Student: The target is inorganic pyrophosphatase: MNLNKIVAGDDIPNDIYVIIEISSNSSPIKYEVDKKSGMLFVDRFIPTPMFYPCNYGYINHTLSLDGDPLDVLVPSHYPIKSSCVIHCKPIGILNMQDESGDDAKIIAVPKSKICQEYKNINDISDISELLKKQITHFFQNYKTLEKEKWVEIIGWGNCQDAKLEINDAYNRAKKNSIFLNK

The starting minibinder is: GFEDYAEILFRLFYRFLKRNGGRLSRADRREQFDALFSKMEEFRRAYERDRDLSSFDEMAARLR

Predicted structure:
Amino acid sequence: MNLNKIVAGDDIPNDIYVIIEISSNSSPIKYEVDKKSGMLFVDRFIPTPMFYPCNYGYINHTLSLDGDPLDVLVPSHYPIKSSCVIHCKPIGILNMQDESGDDAKIIAVPKSKICQEYKNINDISDISELLKKQITHFFQNYKTLEKEKWVEIIGWGNCQDAKLEINDAYNRAKKNSIFLNK
Amino acid sequence: GFEDYAEILFRLFYRFLKRNGGRLSRADRREQFDALFSKMEEFRRAYERDRDLSSFDEMAARLR
Repeated sequence: MNLNKIVAGDDIPNDIYVIIEISSNSSPIKYEVDKKSGMLFVDRFIPTPMFYPCNYGYINHTLSLDGDPLDVLVPSHYPIKSSCVIHCKPIGILNMQDESGDDAKIIAVPKSKICQEYKNINDISDISELLKKQITHFFQNYKTLEKEKWVEIIGWGNCQDAKLEINDAYNRAKKNSIFLNK
Repeated sequence: GFEDYAEILFRLFYRFLKRNGGRLSRADRREQFDALFSKMEEFRRAYERDRDLSSFDEMAARLR
């Protein structure tokens, strides 16, 4: 039993399964799932005393333009344990630049089966301005005490922008898997 | 087998993207992926035909 069996979604790009790496409101420890072992690893301690504003994870079987799976932020009332899988729908995308180039974070909320509160949240305009500000504030600042690390926020995209990025990353991963026998 | 070589080439490619990330637009990165996949298919055919590693050696050297 392994991560390989966790599909990207049932009807990509309209739904996604997010593997959570970092719980919301957690200390600034950059946890990452090791894709081969499935174990949660500590990448590094982030010296900035800031809490993650959302649950943070990735979509399995996706390949972003930086060679990693596509990152996702999952706002919810409660922190979701690291290594848990949650079924979500995309609602938007946050575009940024960092020292390694352009970067993107999908914003997704739990499917209504899991949490009815998100039934009518379908686009980035449906979440509070304060939450959007908390997310951008975190990413603008969380690396500022690390040498040569920085982030510039480019802006928010809507649900359709998110779906295009999900499709792109999903299709890229499929092409990649042809050569890796899965 | 082939998959082991392919894994090495993908690993080298992602390091190449990281080294050059600030200089490559998203469009440039898409072109790099498309080129890699095309060369990978060429390598797969040559390897399956007669275990030819010339494409692997060329790609690995370029990505270094």

Where do they meet?

Tutor: Every structure and binding outcome here is a computational prediction, not a measurement. The binder's first two helices cover a target helix, from Glu165 to Leu180, and loops around Leu65 and Asp102. Binder Phe10 and Phe37 lie against target Phe179, and binder Phe33 against target Leu63, Leu65 and Arg172. Binder Arg26 and Arg30 pair with target Glu165 and Asp168, respectively. This design is our first baseline.

Student: If the L17Q/R29K/F33L variant were built, would it beat the baseline?

Tutor: Probably not; it is predicted to fall short. In binder helix 2, Leu33 loses the ring's contact with target Leu63, while Lys29 shifts a hydrogen bond from the backbone of target Leu65 to that of Asp102. Gln17, in helix 1, only grazes the target, and binder Tyr14 loses its hold on target Leu63 and Asn176. Thinner loop packing may be responsible, but no mutation is isolated.

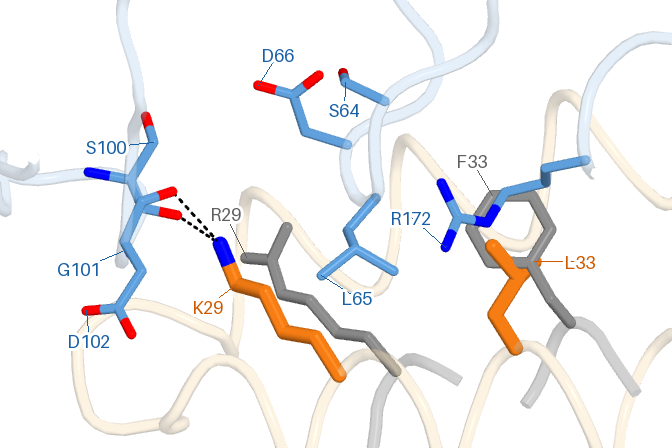
R29K/F33L near target Leu65, Asp102 and Arg172, with old side chains gray, new ones orange and target residues blue. Here and below, any dashes link polar atoms that lie close in one sampled model; some don't hold up in repeat predictions, and the text doesn't count them.

Student: True or false: E3P/R29K would outperform the baseline.

Tutor: True, it is predicted to bind better, and it becomes the baseline. Pro3 keeps the glutamate's contacts with target Leu180 and Asn181, and proline often suits a helix's first turn. Binder Lys29 still touches target Leu65 but lacks the arginine's hydrogen bonds, while binder Arg30 gains a salt bridge to target Glu165. Either mutation could account for the gain.

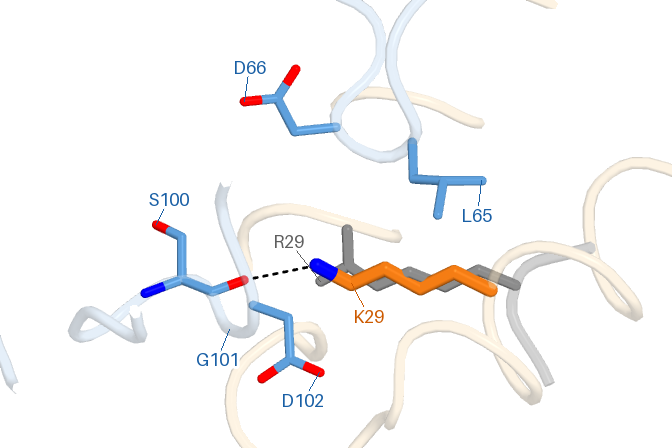
R29K beside target Leu65, Ser100 and Asp102.

Student: Is R26H something I'd regret ordering, binding-wise?

Tutor: Probably; predicted binding gets worse. His26, in binder helix 2, keeps the contacts with target Leu65 and Asp102, but target Glu165 loses its salt bridges to both this position and binder Arg30. This acidic patch seems to favor a long, positive side chain.

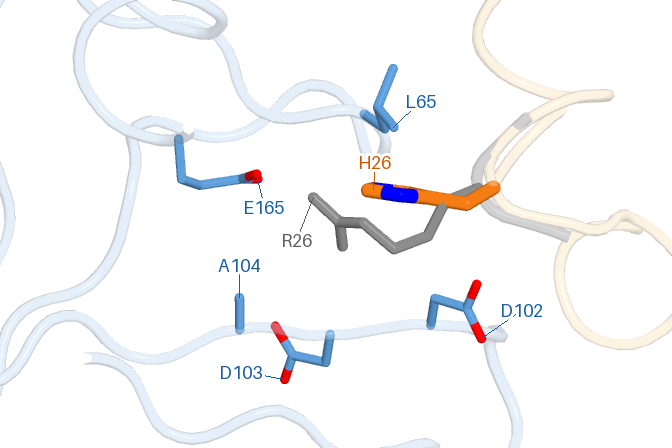
R26H with target Leu65, Asp102 and Glu165.

Student: Would R30Y/F33M/E41M, once built, beat the baseline?

Tutor: Probably not; it is expected to fall far short. Binder Tyr30 trades salt bridges with target Glu165 and Asp168 for a hydrogen bond to Asp168. Binder Met33 keeps target Arg172 but leaves Leu63 and Leu65, and binder Met41 still meets target Phe179. Lost charge pairing and lost packing may both contribute.

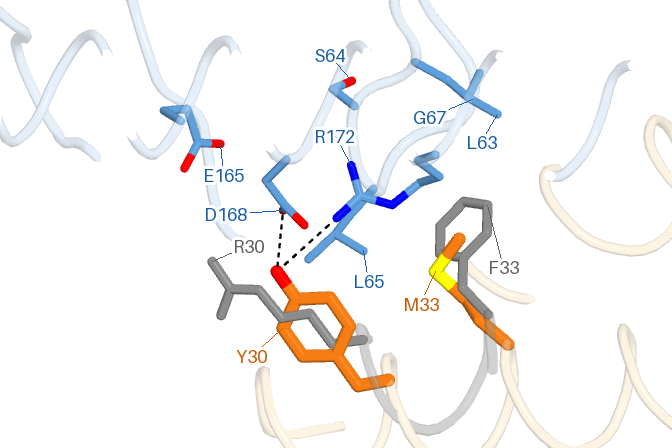
R30Y/F33M among target Leu63, Leu65, Glu165, Asp168 and Arg172.

Student: True or false: F10Y/F33K would bind better than the baseline.

Tutor: False; it is predicted to do far worse. No reliable bound arrangement emerges, so the new contacts are unknown. Plausibly, binder Lys33 is ill suited to the target's leucines and positive Arg172, though binder Tyr10 also adds a hydroxyl where phenylalanine fits against target Phe179 and Leu180.

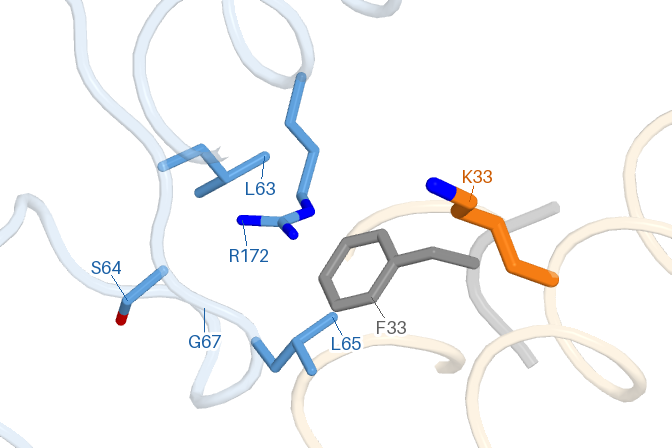
F33K near target Leu63, Leu65 and Arg172.

Student: Would I regret ordering F33H?

Tutor: Not really; predicted binding is about the same, and the baseline stays. Binder His33 keeps target Leu65 and Arg172 but loses Leu63, so a smaller, more polar ring seems adequate. The hydrogen bond from binder Tyr14 to target Asn176 and the salt bridge from binder Lys18 to target Asp68 also go, suggesting neither is essential.

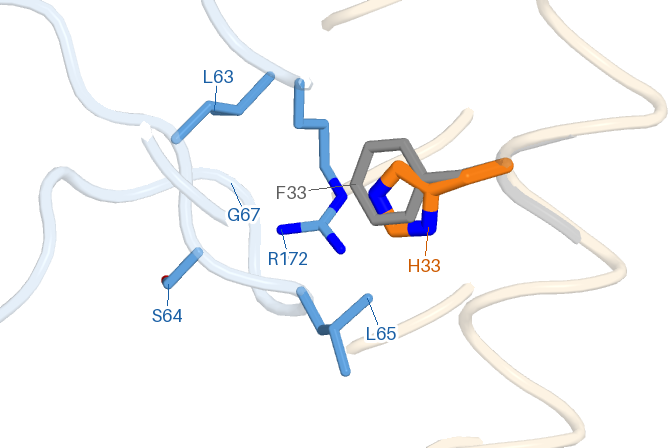
F33H with target Leu63, Leu65 and Arg172.

Student: Suppose K18Q/K29D/F33D were made. Would it beat the baseline?

Tutor: Probably not; the prediction is far worse, with no dependable placement on the target. The binder gives up the lysine that pairs with target Asp68, and two side chains resting on target Leu65 become aspartates. These probably cover leucine poorly and repel the acidic loops.

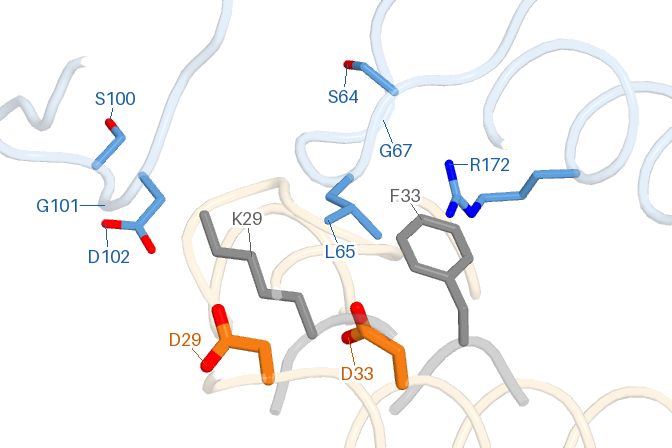
K29D/F33D laid onto the earlier design's pose, near target Leu65, Asp102 and Arg172.

Student: True or false: G21F/R30I would outperform the baseline.

Tutor: False; it is expected to underperform. In binder helix 1, Phe21 reaches target Gly101 and Trp150, where glycine hardly makes contact. Binder Ile30 keeps target Leu65 but cannot pair with Glu165 or Asp168. That loss may outweigh the added packing, even though binder Arg26 and Lys29 find new salt bridges.

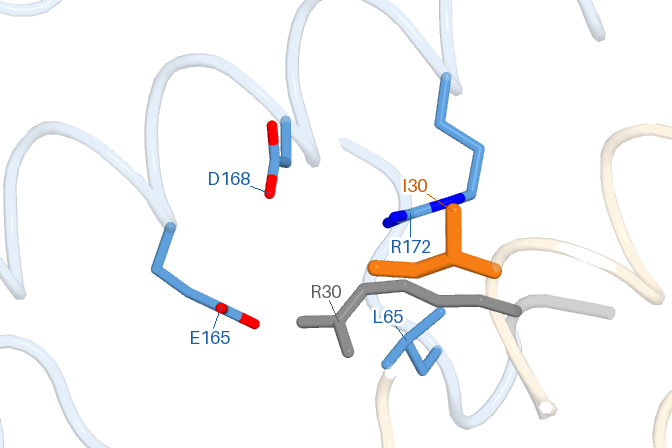
R30I beside target Leu65, Glu165 and Asp168.

Student: Is A6W/F10E an order I'd regret?

Tutor: Probably; computed binding gets much worse. In binder helix 1, Trp6 extends alanine's contact with target Phe179 to Asn176 and Leu180. Binder Phe10 covers those same residues, whereas Glu10 only brushes target Asn176. The tryptophan apparently cannot make up for replacing that ring with a charge beside a hydrophobic patch.

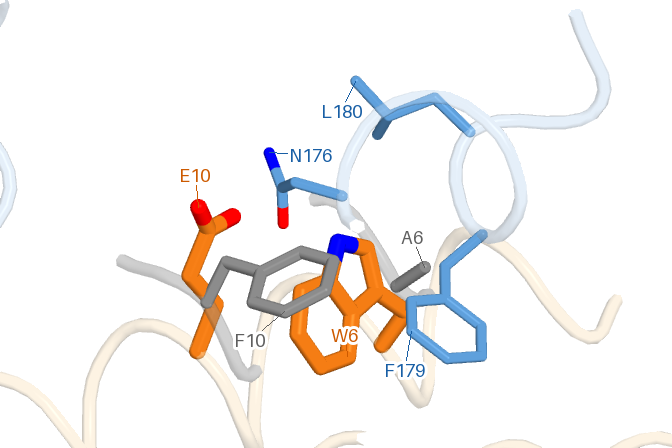
A6W/F10E with target Asn176, Phe179 and Leu180.

Student: If D34N were built, would it beat the baseline?

Tutor: Probably not; they are predicted to be even, so the baseline stands. Aspartate and asparagine at this helix 2 position both just skim target Lys175, so the charge seems to matter little.

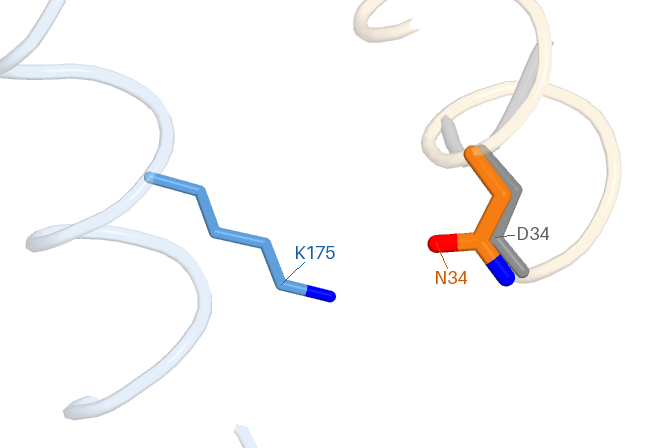
D34N near target Lys175.

Student: True or false: E41I would improve on the baseline.

Tutor: False; it is predicted to underperform by a wide margin. Ile41, in binder helix 2, touches target Phe179 as glutamate does. Elsewhere, binder Phe37 and Arg44 gain target Ile178, while binder Phe10 loses target Leu180 and binder Arg26 loses target Leu65. The binder may sit differently, but the contacts don't explain so large a drop.

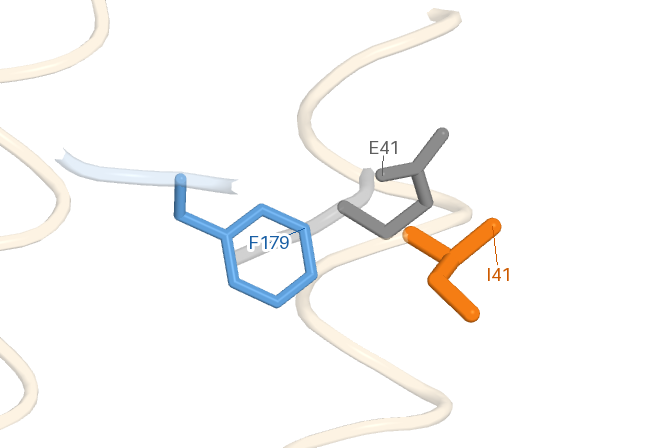
E41I beside target Phe179.

Student: Would I regret ordering L36M?

Tutor: No, predicted binding improves, and L36M joins E3P/R29K in the baseline. Neither side chain at this helix 2 position has lasting contact with the target, and binder Arg30 even loses its bridge to target Glu165. The contacts offer no explanation; better packing within the binder is only a guess.

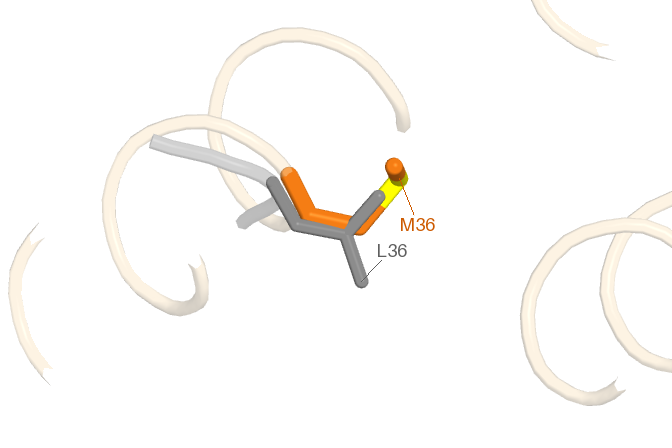
L36M, with no target residue close enough to draw.

Student: Assuming K29W/M40F were made, would it beat the baseline?

Tutor: Probably not; it is expected to fall far behind, and its position on the target is uncertain. In the baseline, binder Lys29 lies on target Leu65 and binder Met40 on target Phe179. Rigid, bulky rings may not fit where these flexible helix 2 side chains do, though either mutation could be responsible.

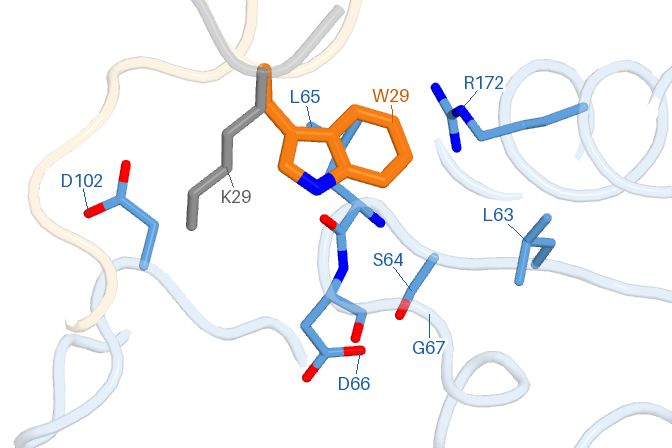
K29W laid onto the earlier design's pose, near target Leu65, Asp66 and Asp102.

Student: True or false: F10A/Y14E/R26F would outperform the baseline.

Tutor: False; modelled binding is far worse, with no trustworthy complex to inspect. The binder gives up its Phe10 ring on target Phe179, the tyrosine that bonds to target Asn176 and the arginine that pairs with target Glu165. That probably weakens the interface along its length.

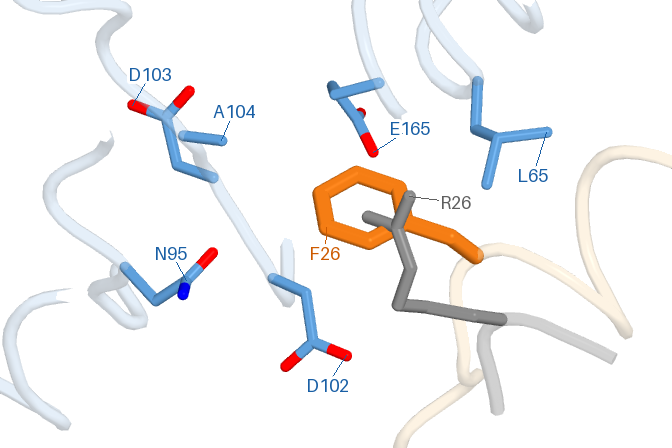
R26F laid onto the earlier design's pose, near target Leu65, Asp102 and Glu165.

Student: Is F33H/F37Y/R62A something I'd regret ordering?

Tutor: No, it improves predicted binding and becomes the baseline. Tyr37, in binder helix 2, loses target Arg172 but stays against Lys175, Asn176 and Phe179, adding a hydrogen bond to Asn176. Binder His33 again keeps target Leu65 and Arg172, and binder Lys29 gains a salt bridge to target Asp66. Since F33H alone ties an earlier baseline, the new hydroxyl is a plausible cause, though R62A, off the interface in helix 3, may contribute.

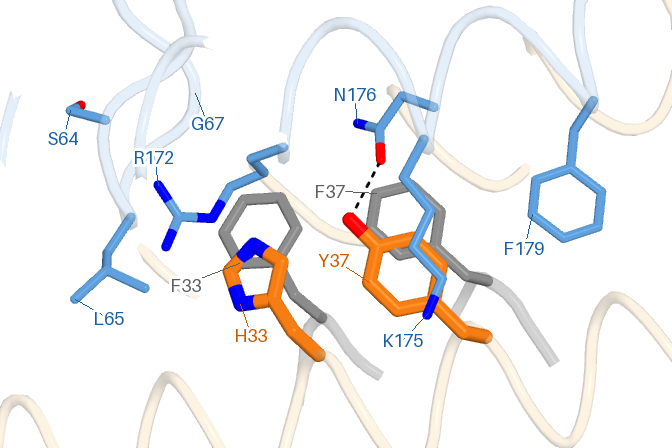
F33H/F37Y among target Leu65, Arg172, Lys175, Asn176 and Phe179.

Student: Would a Y14N/R26S variant beat the baseline?

Tutor: Probably not; it is predicted to fall short. Binder Asn14 keeps target Gly67 but loses Asp66 and Asn176. Binder Ser26 hydrogen-bonds to target Asp102 but gives up Leu65 and the Glu165 bridge, and binder Tyr37 loses its bond to target Asn176. Both replacements seem too short to span the target's loops and helix.

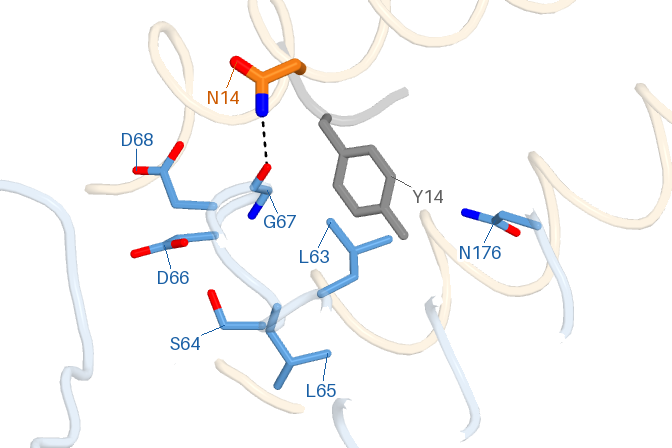
Y14N near target Asp66, Gly67 and Asn176.

Student: Which design is best overall?

Tutor: The one carrying E3P/R29K/F33H/L36M/F37Y/R62A, predicted to bind far better than the start: GFPDYAEILFRLFYRFLKRNGGRLSRADKREQHDAMYSKMEEFRRAYERDRDLSSFDEMAAALR

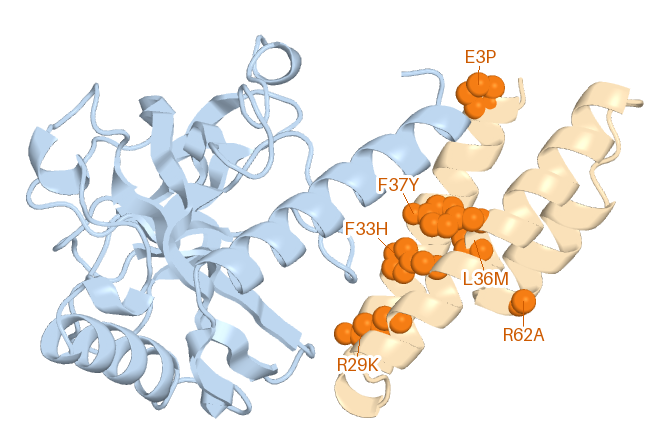
The final complex, with the target pale blue, the binder pale orange and side chains that differ from the start as orange spheres.

Student: So what does this target want from a binder?

Tutor: The predictions favor hydrophobic cover over target Phe179 and Leu180, centered on binder Phe10 and supported by Phe2, Pro3, Ala6 and Met40. They favor tyrosines at binder positions 14 and 37, which pack while bonding to target Asn176, and a ring, phenylalanine or histidine, at binder position 33 against target Leu65 and Arg172. Long, positive side chains suit the target's acidic residues: binder Arg26 has the clearest support, alongside Lys18, Lys29 and Arg30. At binder position 36 methionine is preferred to leucine, and at 41 glutamate to isoleucine, for reasons the contacts leave open.

The predictions disfavor charges at binder positions 10 and 33, short side chains at 14 and 26, losing either arginine at 26 or 30, and bulky rings at 29 and 40 together. Most of those warnings come from combined mutations, so they are less certain for any single position.